# Fitting a nanobody to a bacterial DUF3105 domain

This site asks a binder to cover greasy side chains on exposed strands while accommodating the charges and backbone groups around them. Burying hydrocarbon is favorable, but burying a polar group without a partner is costly. The target is a bacterial DUF3105 domain-containing protein, and the binder is a nanobody, whose three variable loops are called CDR1, CDR2 and CDR3. All structures and binding effects here are computed, not measured, and may be mistaken.

Target sequence: MERDAGHERGSMLVQYNCRSYECGEDLVDKLTAVVSSYPPQVYLAPYPTMDAKIALAAPGKLLLLKAFDEDKIRGFIDANMDR

Starting nanobody: EVQLVESGGGLVQPGGSLRLSCAASGRTDRIFEMAWFRQAPGQEREFVAGIIWGGGFTLYADSVRGRFTNSRDNSKNTLYLQMNSLRAEDTAVYYCAAFRLRGGPEDGVPNDYNYWGQGTLVTVSS

Folding the sequences together gives this model.
Amino acid sequence: MERDAGHERGSMLVQYNCRSYECGEDLVDKLTAVVSSYPPQVYLAPYPTMDAKIALAAPGKLLLLKAFDEDKIRGFIDANMDR
Amino acid sequence: EVQLVESGGGLVQPGGSLRLSCAASGRTDRIFEMAWFRQAPGQEREFVAGIIWGGGFTLYADSVRGRFTNSRDNSKNTLYLQMNSLRAEDTAVYYCAAFRLRGGPEDGVPNDYNYWGQGTLVTVSS
């Protein structure tokens, strides 16, 4: 059984890999700013071993991004929140 | 290629429990997420539960939250769904699905899972 708090938290997860990919100086700050504008069920966490720089996961949906794109990130969150 | 094989389906009374298994084999490196979906007769297939393979973060449909638990075997590549407090509306064919990354980020793709099992039938009936 997985004991991660993710069982009960966040209907949506935003993740980044700045170990394997170049994130520049501000990717995490920009992601944090977007995620902080949403309720706590939108969660931001690193995933330093994933084969993507940015991933958004909601129940049954996944979006991968090569670079920060605020409109795509907000569009995904808005479309999939409370699913 | 990834092969997914579900097992553990069957007939159970309301209030009962059942544990489903999904064994993954083949090219299982780079699996990002594995998930359970279900489809009842006359209904669209719906997400049930998912687990992000790195970190073990789980996502649940609201209809099963608190009753179903996703987990994985430490020996890897097997996903379990523990279903408790089963109800008639849980009757469905349950499918295992996987999302495997294919050599780099896939920008802008609203994502269907790219590997699916054949399904296992769960019937909740008195």

Numbering runs sequentially along each chain, with no antibody scheme. Every swap is in the binder, and each mutant is built on and compared with the working design, the best so far.

## Arginine 30 to lysine

In CDR1, Arg30 packs against target Asp51 and forms a salt bridge with it. The swap is a predicted improvement for binding, and this mutant becomes the working design.

Lysine keeps the bridge. Elsewhere, binder Leu101 reaches target Leu64, and binder Asp107 hydrogen-bonds to the backbone of target Lys66, while binder Asn111 loses a bond to target Leu62. The benefit may lie in this resettling of CDR3.

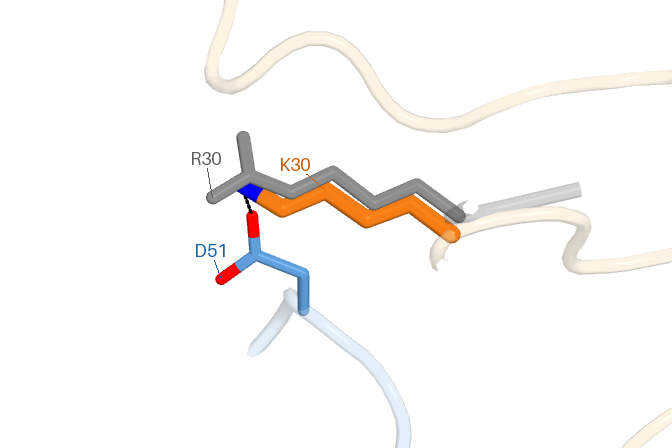
Arginine 30 to lysine beside target Asp51, with the old side chain gray, the new one orange and the target blue. In every panel, a dashed line is a polar contact in that particular model; the text counts only contacts that most of the models share.

## Leucine 101 to tyrosine, glycine 108 to tyrosine, tyrosine 113 to arginine

In CDR3, Leu101 rests on target Met50, Asp51 and Leu64, Gly108 skims the Leu63–Leu65 strand, and Tyr113 covers target Gly60. Adding these swaps should make binding much weaker.

No reliable pose emerges. A ring replacing glycine could crowd the strand, but any of the swaps might be responsible.

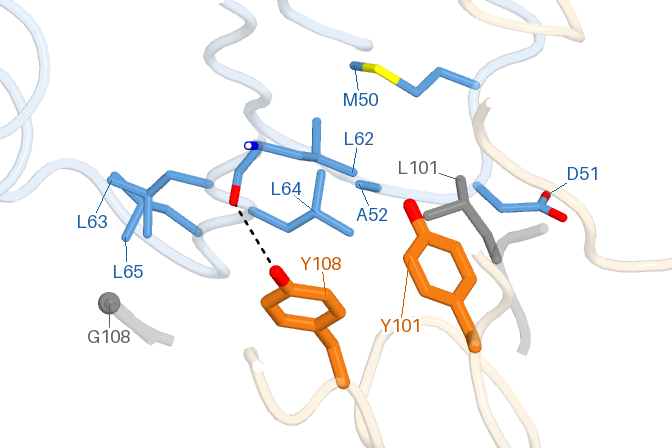
Leucine 101 and glycine 108 to tyrosine, near target Met50, Asp51 and Leu62–Leu65.

## Glycine 54 to asparagine, glycine 56 to phenylalanine, phenylalanine 57 to leucine

In CDR2, the Gly54 backbone hydrogen-bonds to target Tyr47, Gly56 grazes target Arg3, and Phe57 lies against target Arg3, Leu13, Tyr43 and Ala45. This mutant looks like a far worse binder in the model.

Its placement is uncertain. Losing the glycines may strain the turn, and leucine offers less surface than phenylalanine.

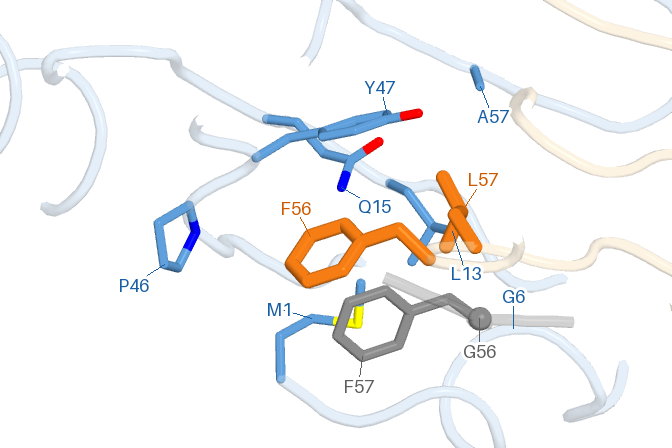
Phenylalanine 57 to leucine and glycine 56 to phenylalanine, near target Leu13, Gln15 and Tyr47.

## Isoleucine 31 to proline, threonine 58 to isoleucine, aspartate 107 to serine

Ile31 brushes target Tyr47, and Thr58 hydrogen-bonds to the backbone of target Arg3. Asp107 packs on target Leu65 and Lys66, bonding to the latter's backbone. Together, the swaps are a large predicted setback.

The model finds no convincing complex. Lost polar contacts or a proline-distorted CDR1 could each contribute.

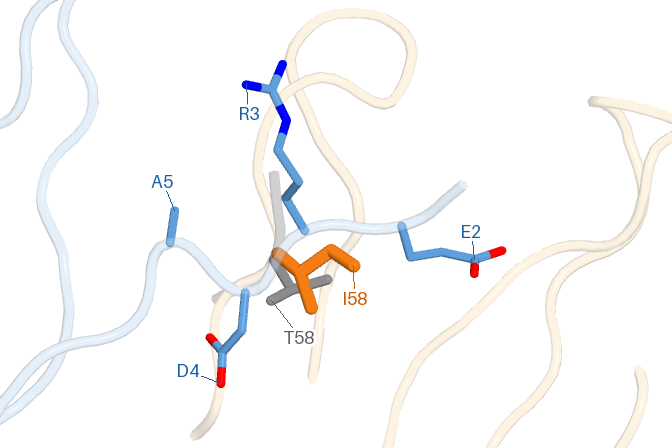
Threonine 58 to isoleucine, overlaid on the earlier pose beside target Glu2–Ala5.

## Phenylalanine 32 to glutamine

Phe32 of CDR1 nestles among target Tyr47, Met50, Ala55 and Leu62. Glutamine here is expected to weaken binding greatly.

No dependable pose remains. This lone swap suggests that the hydrophobic patch needs a ring, which a flexible polar amide replaces poorly.

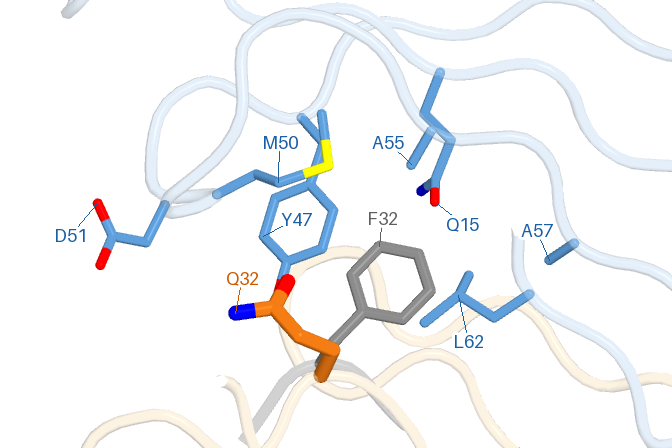
Phenylalanine 32 to glutamine among target Tyr47, Met50, Ala55 and Leu62.

## Leucine 101 to valine, glycine 108 to aspartate, proline 110 to glutamine

Leu101 spans target Met50, Asp51 and Leu64, while Gly108 and Pro110 lightly touch the strand around target Leu63. The mutant looks like a worse binder in the prediction.

Asp108 gains a salt bridge to target Lys72 and a bond to the Lys66 backbone, but binder Asp107 loses its hold there. Val101 keeps only target Asp51, and Gln110 adds little. Lost hydrophobic cover may outweigh the new charge pair.

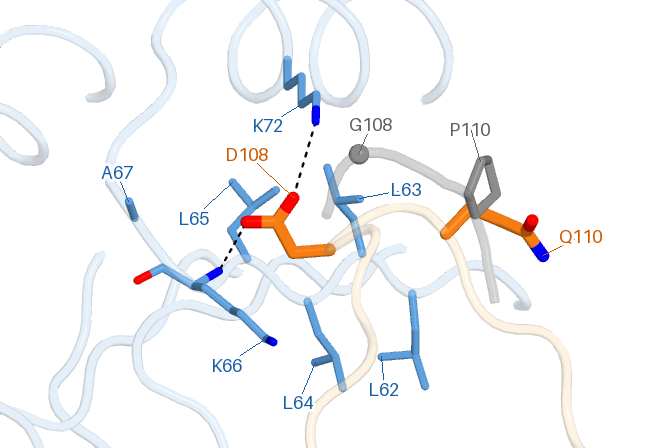
Glycine 108 to aspartate and proline 110 to glutamine near target Leu62–Lys66 and Lys72, with the old binder overlaid on the new pose.

## Tyrosine 113 to arginine

Tyr113 lies over target Gly60. On its own, this swap is a severe setback for predicted binding.

The pose becomes unreliable. Glycine exposes flat backbone that probably suits a ring, and arginine brings positive charge near target Lys61. This swap could suffice to explain the earlier mutant containing it.

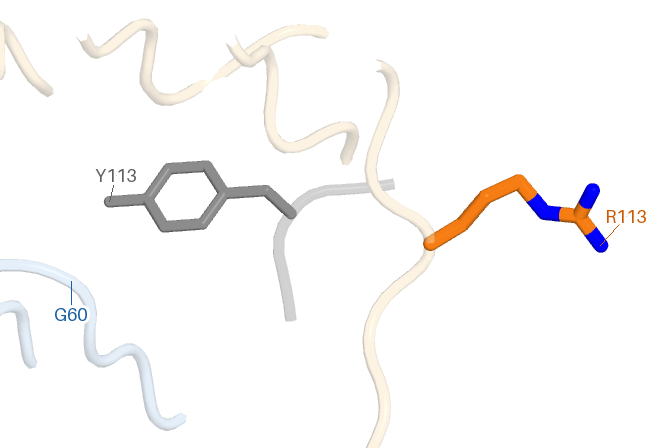
Tyrosine 113 to arginine, overlaid on the earlier pose at target Gly60.

## Aspartate 107 to proline, asparagine 111 to threonine

Asp107 holds target Leu65 and Lys66. Asn111 pairs backbone to backbone with target Leu62 and packs on Leu62 and Leu64. Adding both swaps should make binding far weaker.

No trustworthy pose appears. Proline cannot donate a hydrogen bond and may misshape CDR3, though its effect is not isolated.

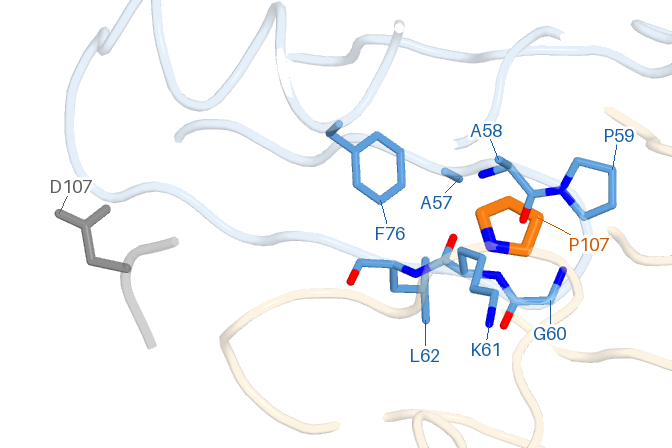
Aspartate 107 to proline, overlaid on the earlier pose, with target Ala57–Leu62 and Phe76.

## Tryptophan 53 to phenylalanine, aspartate 107 to proline

Trp53 only grazes target Tyr47, while Asp107 grips target Leu65 and Lys66. This mutant is modelled as a worse binder.

Phe53 makes the same faint contact. Pro107 still touches target Lys66 but gives up the hydrogen bond and Leu65, a plausible cost despite a new salt bridge from binder Asp62 to target Arg9.

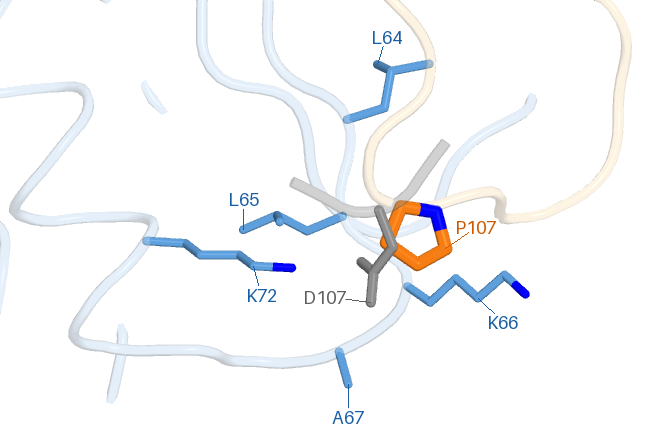
Aspartate 107 to proline beside target Leu65 and Lys66.

## Phenylalanine 57 to tryptophan, glycine 104 to aspartate

Phe57 covers target Arg3, Leu13, Tyr43 and Ala45, while Gly104 has no steady partner. The pair is a neutral change for predicted binding, so the working design stays.

Trp57 keeps those contacts and adds target Ala5, and Asp104 forms a salt bridge with target Lys66. Binder Leu101 slips off target Leu64, perhaps cancelling the gains.

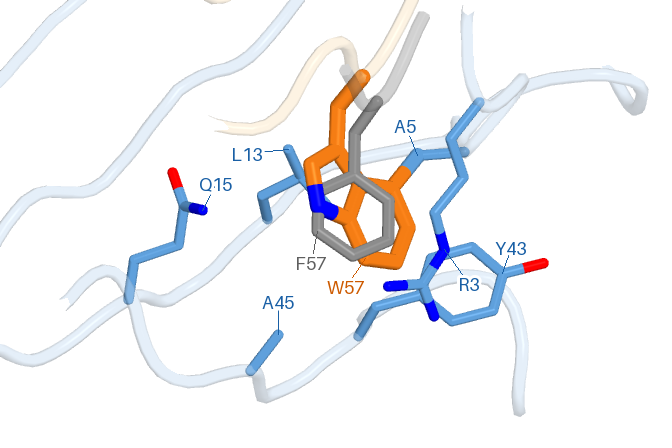
Phenylalanine 57 to tryptophan near target Arg3, Ala5, Leu13, Tyr43 and Ala45.

## Phenylalanine 32 to tyrosine, isoleucine 52 to valine, asparagine 111 to threonine

Phe32 fills the patch around target Met50, Ile52 touches target Leu13 and Tyr47, and Asn111 lies along target Leu62 and Leu64. These swaps should make binding weaker.

Tyr32 adds a hydrogen bond to target Gln15, and Val52 keeps its partners. Thr111 retains the backbone pairing but loses target Leu64. Thinner packing may matter, but the contacts give no clear explanation.

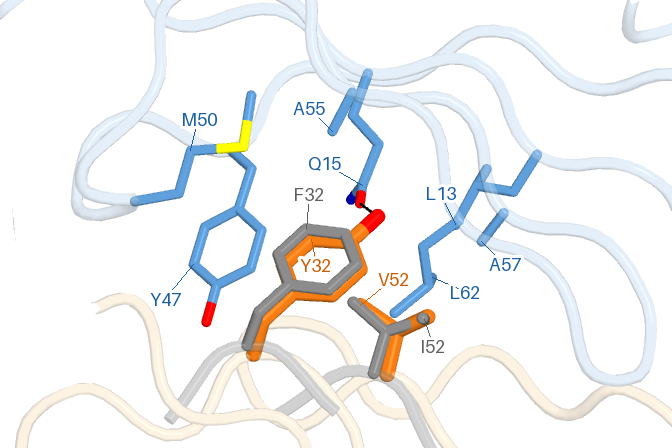
Phenylalanine 32 to tyrosine and isoleucine 52 to valine, near target Leu13, Gln15 and Tyr47.

## Phenylalanine 57 to glutamate

Phe57 shields the surface around target Leu13 and Tyr43. The glutamate mutant looks like a much worse binder in the model.

It has no settled pose. Even with target Arg3 nearby, a carboxylate probably pays too much to shed water against this largely nonpolar surface.

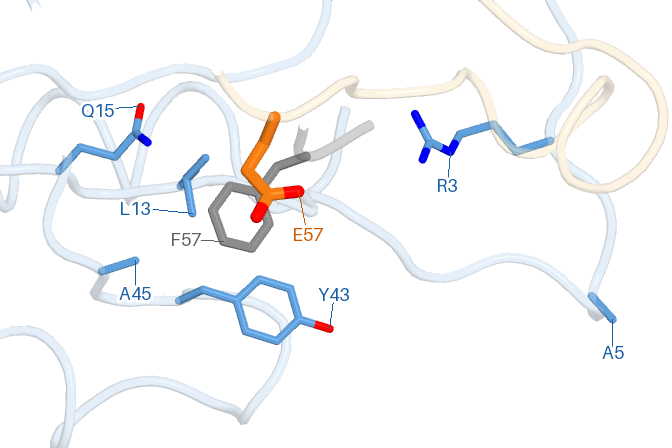
Phenylalanine 57 to glutamate near target Arg3, Leu13 and Tyr43.

## Glycine 56 to glutamine

Gly56 makes glancing contact with target Arg3. Glutamine here is a predicted setback.

Gln56 finds no steady partner. Binder Phe32 trades target Tyr47 for Leu64, which binder Phe99 loses, and binder Trp53 gains a backbone bond to target Tyr47. The turn may need glycine's flexibility to seat its neighbors.

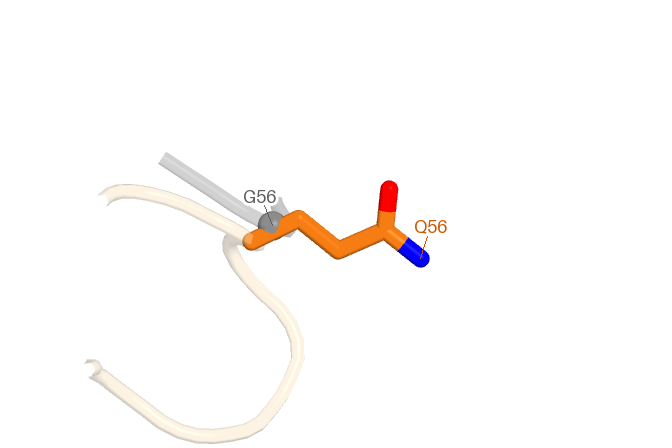
Glycine 56 to glutamine, with no target residue close enough to draw.

## Phenylalanine 57 to leucine, leucine 59 to isoleucine

Phe57 and Leu59 share target Leu13, and Leu59 also touches target Ser11, Ala57 and Ala58. Adding these swaps is expected to weaken binding.

The pose is doubtful. Both replacements are hydrophobic, so shape probably matters as well as greasiness.

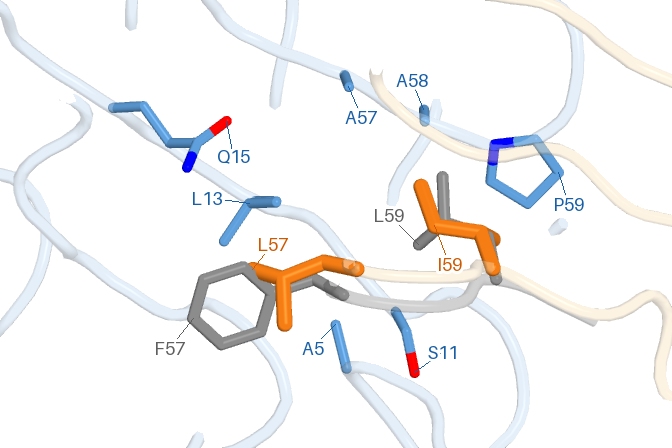
Leucine 59 to isoleucine and phenylalanine 57 to leucine, near target Ser11, Leu13, Ala57 and Ala58.

## Lysine 30 to leucine, phenylalanine 99 to methionine

Lys30 pairs with target Asp51, and Phe99 of CDR3 presses on target Leu62 and Leu64. The prediction makes this a far worse binder.

No credible pose is found. Removing either the charge pair or the rigid ring could be the cause.

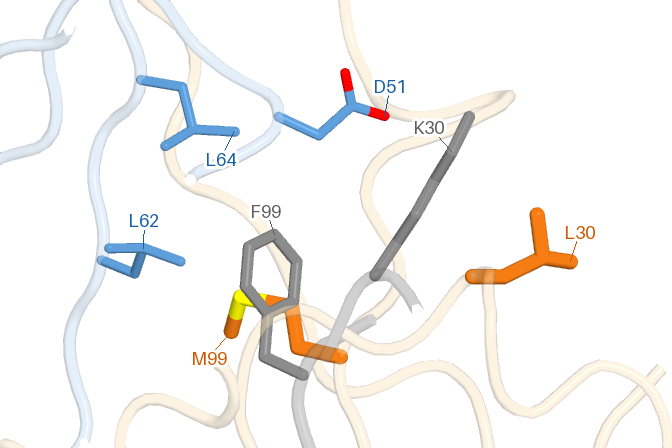
Phenylalanine 99 to methionine and lysine 30 to leucine, near target Asp51, Leu62 and Leu64.

## Phenylalanine 57 to histidine

Phe57 sits against target Arg3, Leu13, Tyr43 and Ala45. Histidine is a setback for modelled binding.

Its placement is unresolved. Aromaticity alone seems insufficient when the ring is smaller and more polar.

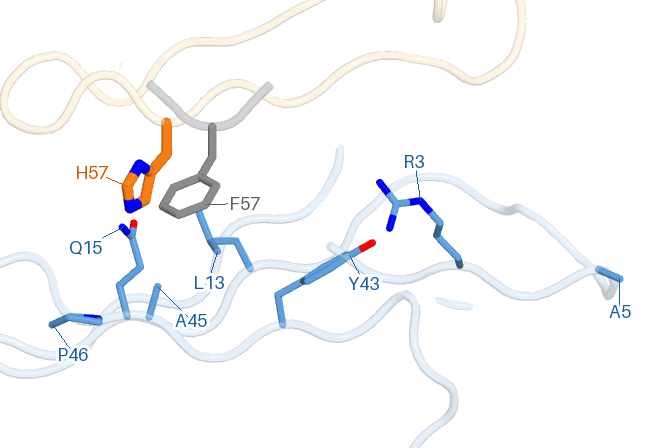
Phenylalanine 57 to histidine near target Leu13, Tyr43 and Ala45.

## Aspartate 107 to tyrosine, valine 109 to leucine

Asp107 bonds to the backbone of target Lys66, and Val109 brushes target Leu63. These swaps should make binding weaker.

The model cannot place the mutant confidently. Extra bulk may keep CDR3 from lying along the target strand.

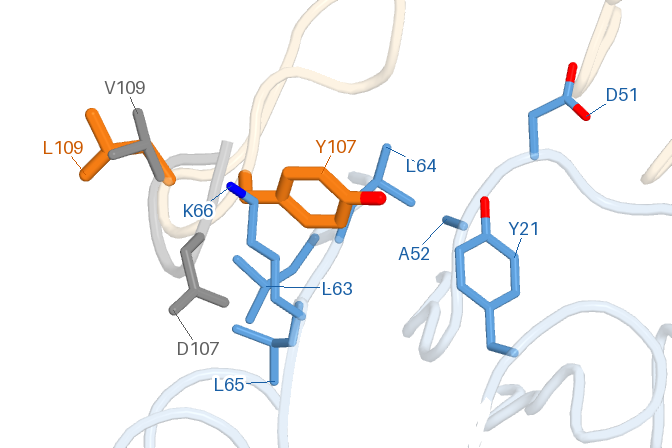
Aspartate 107 to tyrosine and valine 109 to leucine, near target Leu63–Lys66.

## Phenylalanine 32 to tyrosine, tryptophan 53 to phenylalanine, asparagine 111 to threonine

Phe32 occupies the patch around target Met50, Trp53 skims target Tyr47, and Asn111 pairs with target Leu62. This mutant looks like a better binder in the model and becomes the working design.

Tyr32 keeps the ring's packing and hydrogen-bonds to target Gln15, as does the backbone of binder Gly54. Phe53 stays peripheral, and Thr111 preserves the backbone pairing. The earlier mutant with Tyr32 and Thr111 fared worse, so keeping Ile52, introducing Phe53, or both seems to matter.

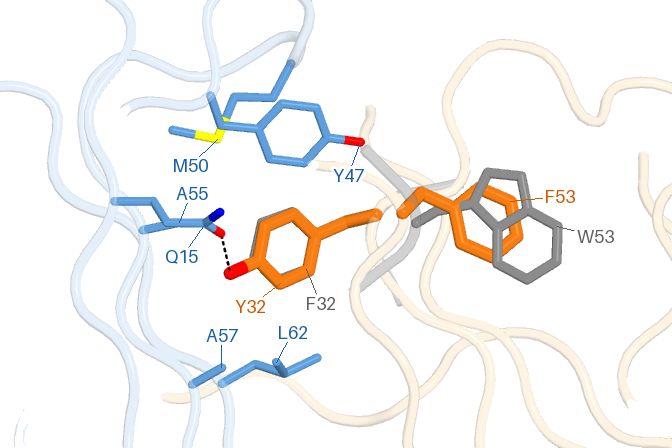
Phenylalanine 32 to tyrosine and tryptophan 53 to phenylalanine, near target Gln15, Tyr47 and Met50.

## Glutamate 33 to alanine, threonine 58 to proline

Glu33 has no steady target contact, and Thr58 now just grazes target Ala5 and Gly6. The pair is a predicted improvement and is carried forward.

Pro58 packs on target Gly6, while Ala33 remains out of contact. Binder Tyr32, Phe37 and Ile52 gain packing on target Gln15, Gly60 and Ala57 respectively, although some CDR2 contacts go, including Gly54's bond to Gln15. Proline may stiffen the loop, and alanine may relieve an awkwardly placed charge, but neither is tested alone.

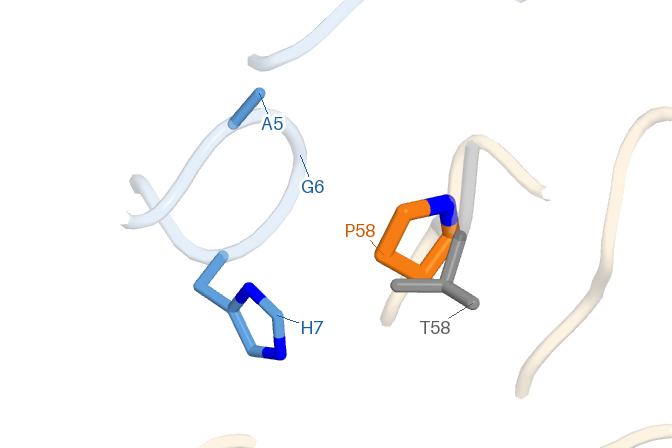
Threonine 58 to proline beside target Ala5, Gly6 and His7.

## The resulting design

This last mutant is the best overall, with a confidently modelled interface and far better predicted binding than the start. It carries Lys30, Tyr32, Ala33, Phe53, Pro58 and Thr111.

Final nanobody: EVQLVESGGGLVQPGGSLRLSCAASGRTDKIYAMAWFRQAPGQEREFVAGIIFGGGFPLYADSVRGRFTNSRDNSKNTLYLQMNSLRAEDTAVYYCAAFRLRGGPEDGVPTDYNYWGQGTLVTVSS

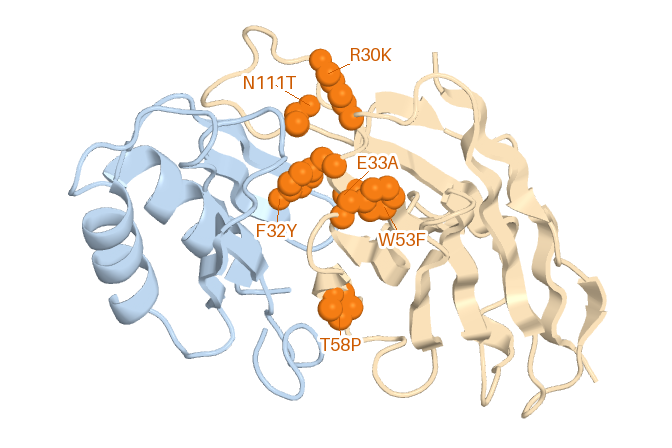
The final complex, with the target pale blue, the binder pale orange and changed side chains as orange spheres.

## What this target wants

The predictions favor aromatic rings at three binder positions: 32 against target Tyr47, Met50, Ala55 and Leu62, 57 against target Leu13 and Tyr43, and 113 over target Gly60. Tyrosine at 32 can also reach target Gln15. With less direct evidence, they favor retaining binder Ile52, Leu59, Phe99 and Leu101 for hydrophobic packing.

Around that core, they favor lysine at binder position 30 facing target Asp51, aspartate at 107 beside target Lys66, and a CDR3 whose positions 108 and 111 pair with the backbone of target Leu64 and Leu62. Alanine at 33 and proline at 58 are favored as a pair.

They argue against replacing the key rings with charged or smaller polar side chains, giving up binder Gly56, or trading hydrophobic packing for an extra salt bridge.